Designing a minibinder against S-adenosylmethionine decarboxylase proenzyme

The surface covered by this binder consists mostly of loops, bordered by strand residues and a short stretch of helix. It offers aromatic and aliphatic side chains, hydroxyl groups and positively charged lysines. It belongs to the S-adenosylmethionine decarboxylase proenzyme from the Patescibacteria group. All structures and outcomes described here were computed, and none was measured in an experiment.

Target sequence: MTNFPFFQHYVAKLIFTKEVEINEKLTDQIANSLIKNLRLNVVKQGKHQFTNNGLTKFWILSQSHLVIHSWPENNALHVDLMTCSPIVITSKIIKDCLSIFPINDISVTKLKY

Starting binder sequence: LSPQQQRELRKLRRQVDSLDAVVARVIADDDDDDEDVLDLLDYMDEYYDYNKDKGLSKEVMDKLISLIDRLEDWAEKKFGKDFGKHRKRRHR

Here is the predicted structure of the unmutated complex.
């Protein structure tokens, strides 16, 4: 019997309403909502600011990762979340964590592998 | 069960209890679209397959099957007969 970890891996595209500024503060607010509601534990974080105002931030979580990439020209954030946490995560749960934000369109996809 | 299997059983039971709560909320709130419900069913199918040969608890695995059936029956009523047409119903 193999005890290989059970992975949960989601990607999401968030399109915000046009009056919203896509910046590091918003990126942090999105990440913090996911981390808090999914009870994920941050081990390390970092970022890279691109010259086109794009920002990538990452959080290394206990046996997990969260990466958010900003696309200000499209009013968008891209979210990549992978975890081996025993907490149930579904597309609906991710959408609920983000329901407080002024998101115009949200697309969440579970990666199967 | 060995001590490791007892820890795995506790994890399995905790996950199935969490799924029970999620399924109850989905049915009660009745505001999920069909893609979100399919995602939840896919999660439960994958979790069942992950655990089915571990011999941890027939009772808990039977509960997981019943949650899958309950959500699937509800979803067919809500979204119609074409819902989940690529899925195969589990039988024990």
């Amino acid at each position: 019997m193999t005890n290989f970890p059970f992975f949960q891996h989601y990607v999401a595209k968030l399109i915000f309403t046009k009056e919203v500024e896509i910046n590091e503060k918003l990126t942090d607010q999105i990440a913090n909502s996911l981390i808090k509601n999914l009870r994920l534990n941050v081990v390390k974080q970092g970022k890279h600011q691109f010259t086109n105002n794009g920002l990538t931030k990452f959080w290394i979580l206990s046996q997990s990762h969260l990466v958010i990439h900003s696309w200000p020209e499209n009013n968008a954030l891209h979210v990549d979340l992978m975890t081996c946490s025993p907490i149930v995560i579904t597309s609906k749960i991710i959408k609920d964590c983000l329901s407080i934000f002024p998101i115009n369109d949200i697309s969440v996809t579970k990666l199967k592998y | 069960l060995s001590p490791q299997q007892q820890r795995e059983l506790r994890k399995l039971r905790r996950q199935v209890d969490s799924l029970d709560a999620v399924v109850a909320r989905v049915i009660a709130d009745d505001d999920d679209d069909d893609e979100d419900v399919l995602d939840l069913l896919d999660y439960m199918d994958e979790y069942y397959d992950y655990n089915k040969d571990k011999g941890l608890s027939k009772e808990v695995m039977d509960k997981l099957i019943s949650l899958i059936d309950r959500l699937e029956d509800w979803a067919e009523k809500k979204f119609g007969k074409d819902f989940g047409k690529h899925r195969k119903r589990r039988h024990r």

The starting design, a helical minibinder of 92 residues, could not be placed reliably on the target. Each round altered the best design so far and was judged against it.

Round 1 made the change Y50H in the binder's second helix, which was predicted to be neutral. Histidine offers a smaller polar ring than tyrosine, but neither version had a dependable binding geometry. The starting design was retained.

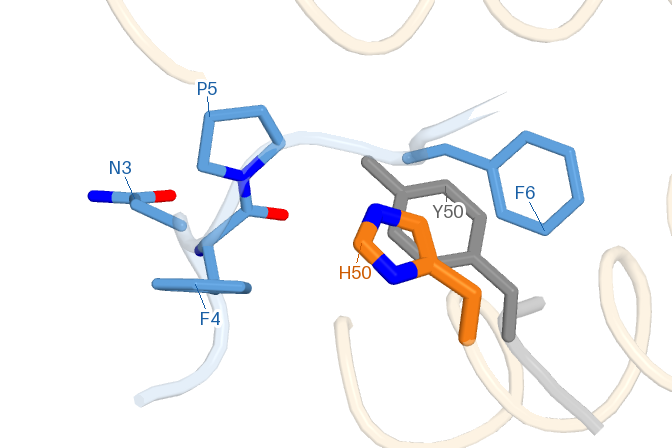
Y50H is shown with target Asn3, Phe4, Pro5 and Phe6, with the old side chain in gray, the new one in orange and the target's residues in blue. In every panel, a dashed line is a polar contact in that particular model; the discussion ignores those that don't recur across predictions.

Round 2 tried V22I+R25E in the first helix, and the pair ranked worse. It enlarged a branched hydrophobic side chain and reversed a positive charge. With the binder's placement uncertain before and after, no contact could explain the decline.

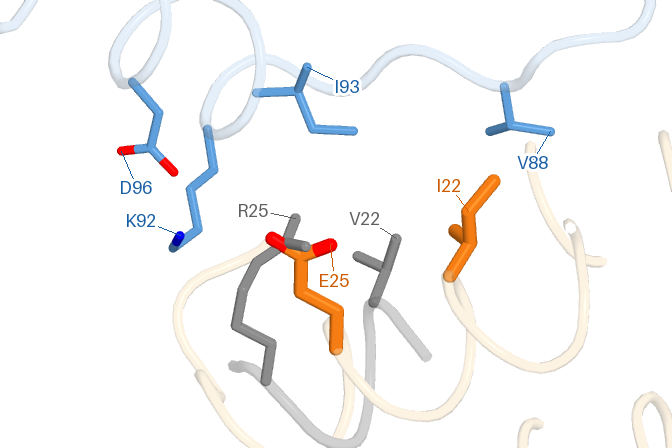
V22I+R25E is shown with target Val88, Lys92, Ile93 and Asp96.

In round 3, R25K+G84K ranked about level with the start and was not kept. Lysine preserved the charge at binder position 25 and replaced a flexible loop glycine, but the complex remained poorly defined.

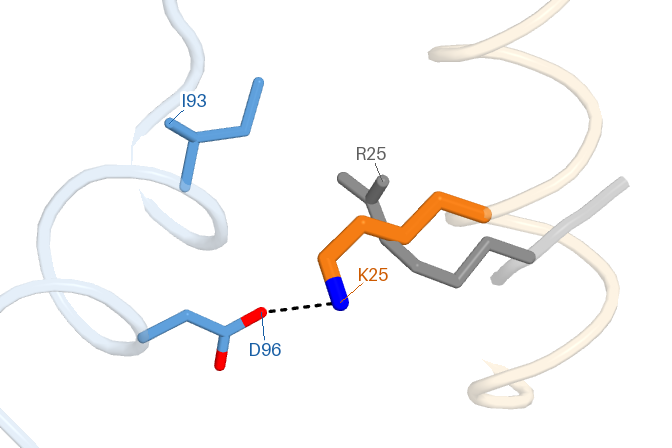
R25K is shown with target Ile93 and Asp96.

Round 4, R14A+Y50S, was disfavored by the calculation. Each helix gave up a large side chain for a small one. No reliable pose emerged, and the effects of the two changes could not be separated.

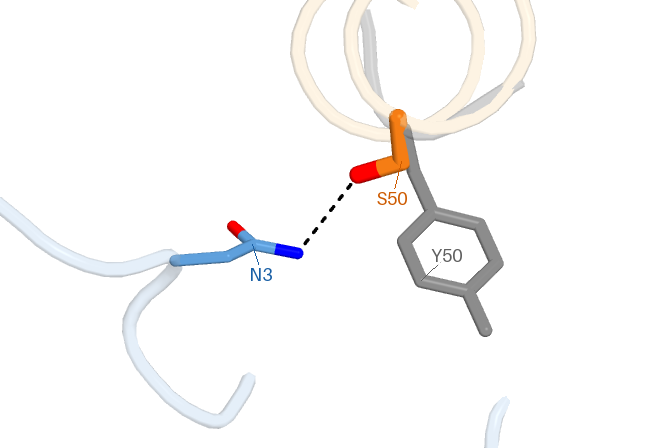
Y50S appears with target Asn3, with the old binder laid onto the new pose.

Round 5 tested Y50V alone, which underperformed in silico. Valine lacks the aromatic ring and is a mediocre helix former, but without trustworthy contacts either explanation was conjecture.

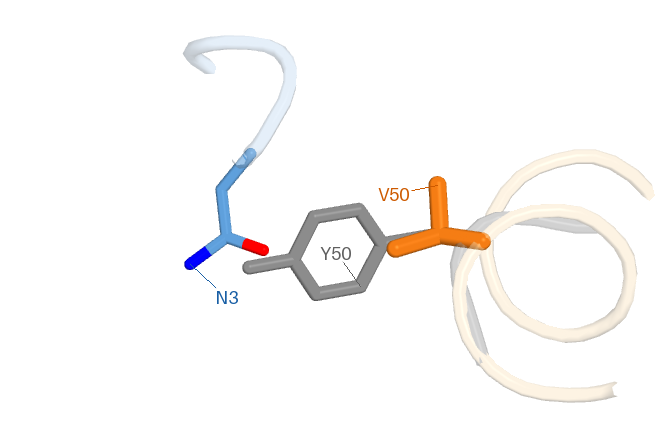
Y50V appears with target Asn3, with the old binder superimposed on the new pose.

In round 6, Y47F in the second helix was predicted to be neutral. With the hydroxyl removed, the model did settle on a placement, in which binder Phe47 lay against target Phe6. This aromatic contact brought no clear advantage in rank, so Tyr47 stayed.

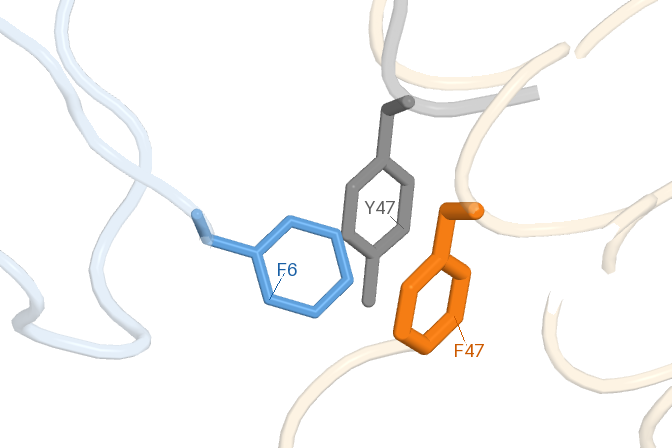
Y47F is shown with target Phe6.

Round 7 combined L19W+D31Y and was predicted to be deleterious. Bulky rings replaced a leucine in the first helix and an aspartate in the following loop. The binding mode was unresolved, and so was the cause of the loss.

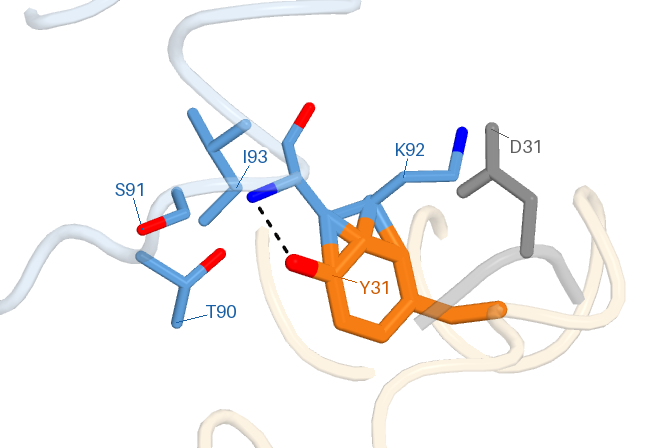
D31Y appears with target Thr90, Ser91, Lys92 and Ile93, with the old binder laid onto the new pose.

Round 8 introduced Q15E, which was expected to reduce affinity. An amide in the first helix became a carboxylate of similar size. That suggested the negative charge was unwelcome, although no dependable contacts showed why.

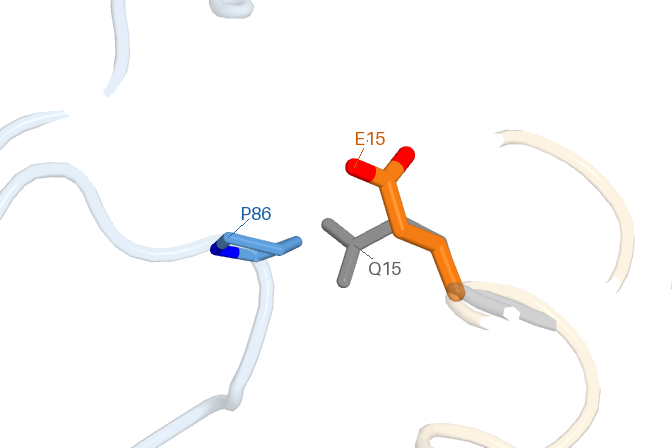
Q15E appears with target Pro86, with the old binder overlaid on the new pose.

In round 9, S18W+L19F ranked worse. Adjacent aromatic residues added considerable bulk to the first helix without giving the binder a defined seat on the target. The start remained the best design so far.

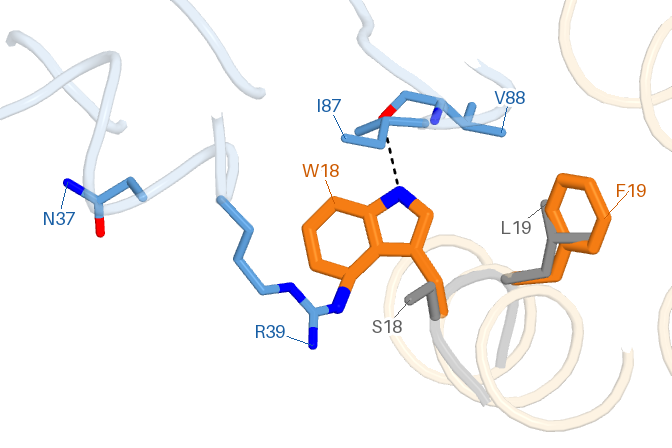
S18W+L19F appears with target Asn37, Arg39, Ile87 and Val88, with the old binder laid onto the new pose.

Round 10 made D39E in the second helix, and it outperformed the start in silico. The binder now had a credible pose, with its Glu39 resting against target Thr90 and Ser91 and hydrogen bonding to both the backbone and the side chain of Ser91. Glutamate carries the same charge as aspartate on a chain one methylene longer, so the benefit probably came from reach, perhaps helped by its greater helix propensity. D39E was carried forward.

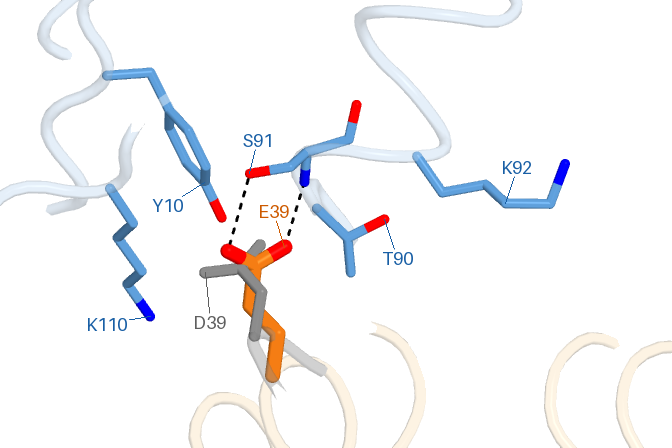
D39E is shown with target Tyr10, Thr90, Ser91, Lys92 and Lys110.

Round 11, D32E+E39Y, ranked far worse and was dropped. Beforehand, binder Asp32 had touched target Lys92 while Glu39 engaged target Ser91. Afterward, the binder could no longer be placed with confidence. Losing the glutamate's hydrogen bonds was a plausible cause, though this round did not isolate it.

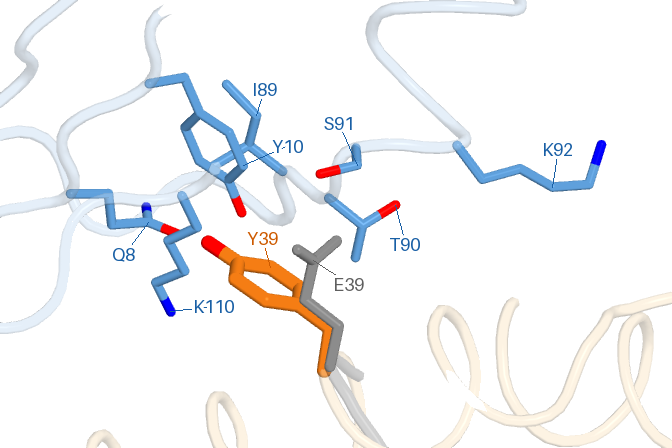
E39Y appears with target Tyr10, Thr90, Ser91 and Lys92, with the variant laid onto the earlier design's pose.

In round 12, K11F+Y43I was strongly favored by the calculation. In the first helix, Lys11 had made no lasting contact, whereas Phe11 packed against target Ser85 and Pro86. In the second, Tyr43 had lain against target Phe6, Gln8, Ile87 and Val88 and hydrogen bonded to the Pro86 backbone. The smaller Ile43 instead met target Thr90 and Lys110.

The binder shifted, bringing its Arg14 and Gln15 against target Pro86 and its Ser18 against target Ile87. Binder Gln15 gave up a hydrogen bond to the Pro86 backbone, Glu39 its packing with target Thr90, and Asp42 a salt bridge to target Lys110. Aromatic rings stack well on proline, and isoleucine suits the nonpolar parts of threonine and lysine, so either change may have helped. Both were carried forward.

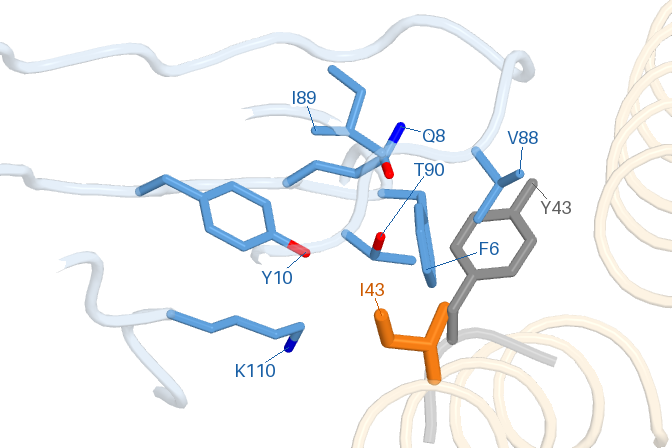
Y43I is shown with target Phe6, Gln8, Val88, Thr90 and Lys110.

Round 13 tried D31N+E39D, which was predicted to be strongly deleterious. Binder Asp31 had formed a salt bridge with target Lys92, which the uncharged Asn31 only grazed. Binder Asp39 lost the hydrogen bonds to target Ser91, instead touching Lys110 and pairing with Lys112. As the pose moved, binder Arg25 paired with target Asp96 and binder Asp36 reached the Ser91 backbone, but packing against target Lys92 and Thr90 was lost. The new polar contacts apparently did not compensate, and neither change could be blamed alone.

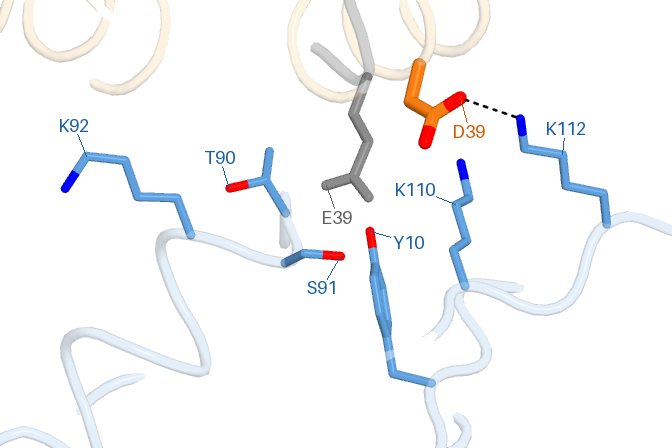
E39D is shown with target Thr90, Ser91, Lys92, Lys110 and Lys112.

Round 14, I43N, was expected to reduce affinity sharply. Asparagine traded the packing against target Thr90 and Lys110 for hydrogen bonds to Tyr10, Lys110 and the Ile89 backbone. Further hydrogen bonds appeared elsewhere, but binder Val22 and Tyr47 left target Val88, and binder Arg14 left target Pro86. Polar groups must shed water to enter an interface, so the new bonds probably repaid less than the nonpolar packing had provided.

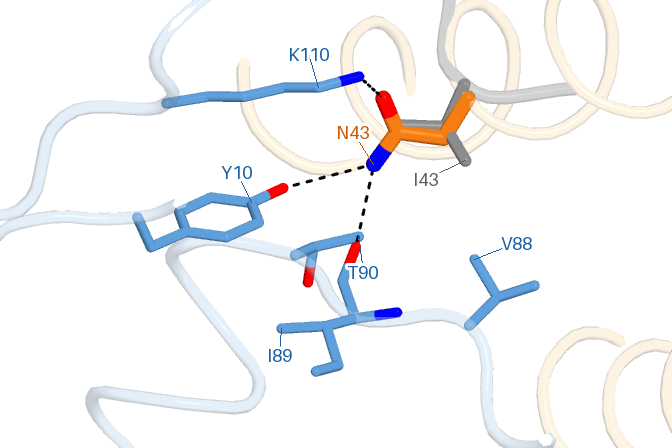
I43N is shown with target Tyr10, Val88, Ile89, Thr90 and Lys110.

In round 15, R14P+I43F underperformed in silico by a wide margin. Pro14 did not maintain the arginine's contact with target Pro86, and proline tends to disrupt a helix. Phe43 left target Thr90 and Lys110 for Phe6, Gln8, Ile87 and Val88, the patch that tyrosine had occupied. Binder Ser18 lost its hold on target Ile87 and the Val88 backbone, and Phe11 parted from target Ser85. The proline, the ring or both may have dislodged the first helix.

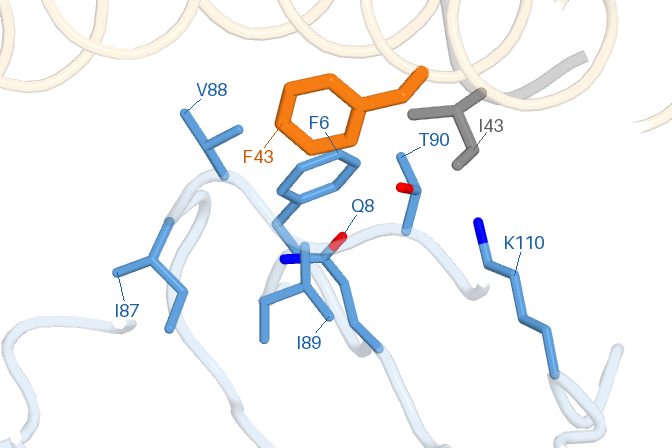
I43F is shown with target Phe6, Gln8, Ile87, Val88, Thr90 and Lys110.

Round 16 made Y47I, which left the ranking essentially unchanged. Ile47 kept the contact with target Phe6 but not with Val88. Among other adjustments, binder Ser18 replaced Val22 in packing against Val88, and the salt bridge from binder Asp31 to target Lys92 became a simple contact. An aromatic ring seemed dispensable at position 47, but the change was not adopted.

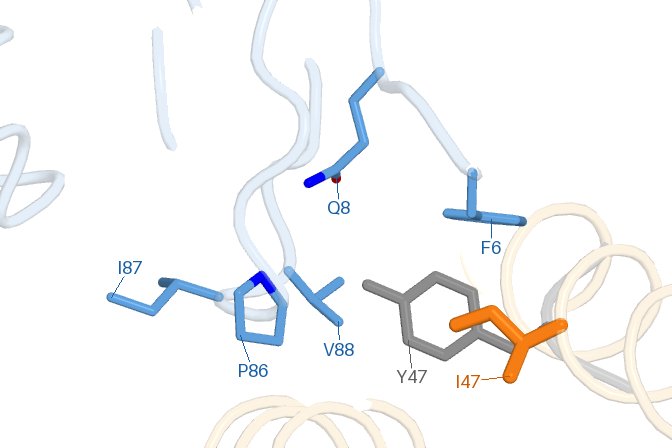
Y47I is shown with target Phe6, Gln8, Pro86, Ile87 and Val88.

Round 17 tested E39Y by itself, and the calculation strongly disfavored it. Tyr39 abandoned target Ser91 for Gln8, Tyr10, Lys110, Leu111 and Lys112, hydrogen bonding to the backbones of His9 and Leu111. In the shifted pose, binder Asp31 lost its salt bridge to target Lys92, the first helix lost some packing, and binder Asp29 approached the like-charged target Asp96. The tyrosine's broad contacts appeared to come at the expense of the rest of the interface.

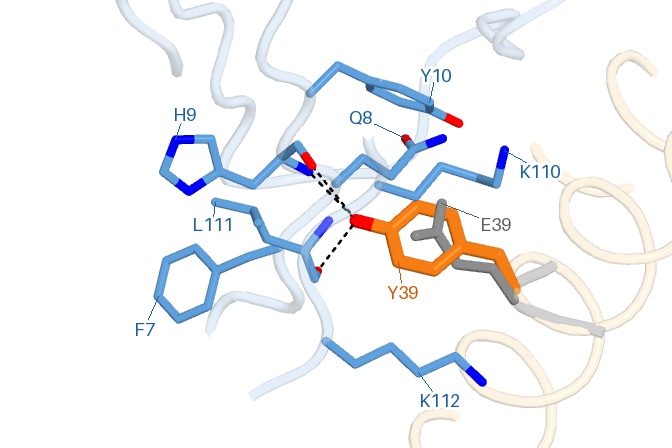
E39Y appears with target Gln8, His9, Tyr10, Lys110, Leu111 and Lys112, with the old binder laid onto the new pose.

In round 18, L19V+D32Y was predicted to be neutral and was not kept. Val19 touched target Val88 as leucine had. Tyr32 preserved the contact with target Lys92 and added a hydrogen bond to Thr90, while binder Asp31 came close to target Asp96. Repulsion between those carboxylates may have offset any gain.

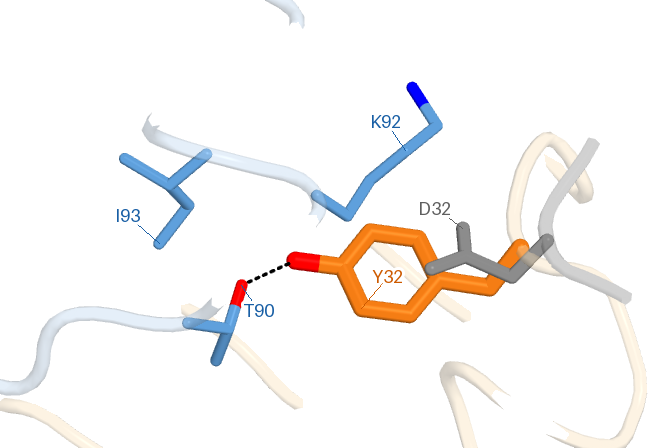
D32Y is shown with target Thr90, Lys92 and Ile93.

The best design overall was that of round 12, carrying K11F+D39E+Y43I. It ranked far better than the start, and its interface was predicted with confidence.

Final binder sequence: LSPQQQRELRFLRRQVDSLDAVVARVIADDDDDDEDVLELLDIMDEYYDYNKDKGLSKEVMDKLISLIDRLEDWAEKKFGKDFGKHRKRRHR

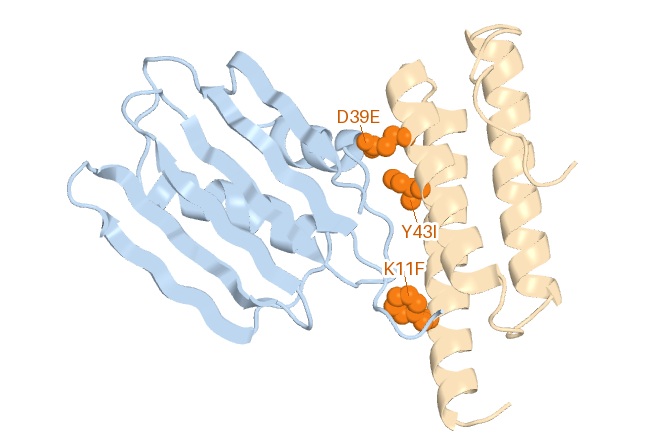
The whole final complex is shown with the target in pale blue, the binder in pale orange and the side chains that differ from the start as orange spheres.

The predictions favor a binder with glutamate at position 39, long enough to hydrogen bond to target Ser91, and a compact hydrophobic isoleucine at 43, against target Thr90 and Lys110. Along the first helix, Phe11, Arg14, Gln15, Ser18, Leu19 and Val22 cover the target loop from Ser85 to Val88, although Phe11 was never tested alone. Binder Tyr47 and Tyr50 cover target Phe6, with other hydrophobic residues tolerated at 47. The binder's acidic Asp31, Asp42 and Glu46 pair with target Lys92, Lys112 and Lys110, respectively.

The calculations argue against aspartate or tyrosine at binder position 39 and a polar asparagine at 43. Aromatic rings at 43, proline in the first helix and loss of the charge at 31 also look unfavorable, though that evidence came only from paired changes. On this surface, extra hydrogen bonds are not expected to help if they displace the hydrophobic packing or pull the glutamate away from target Ser91.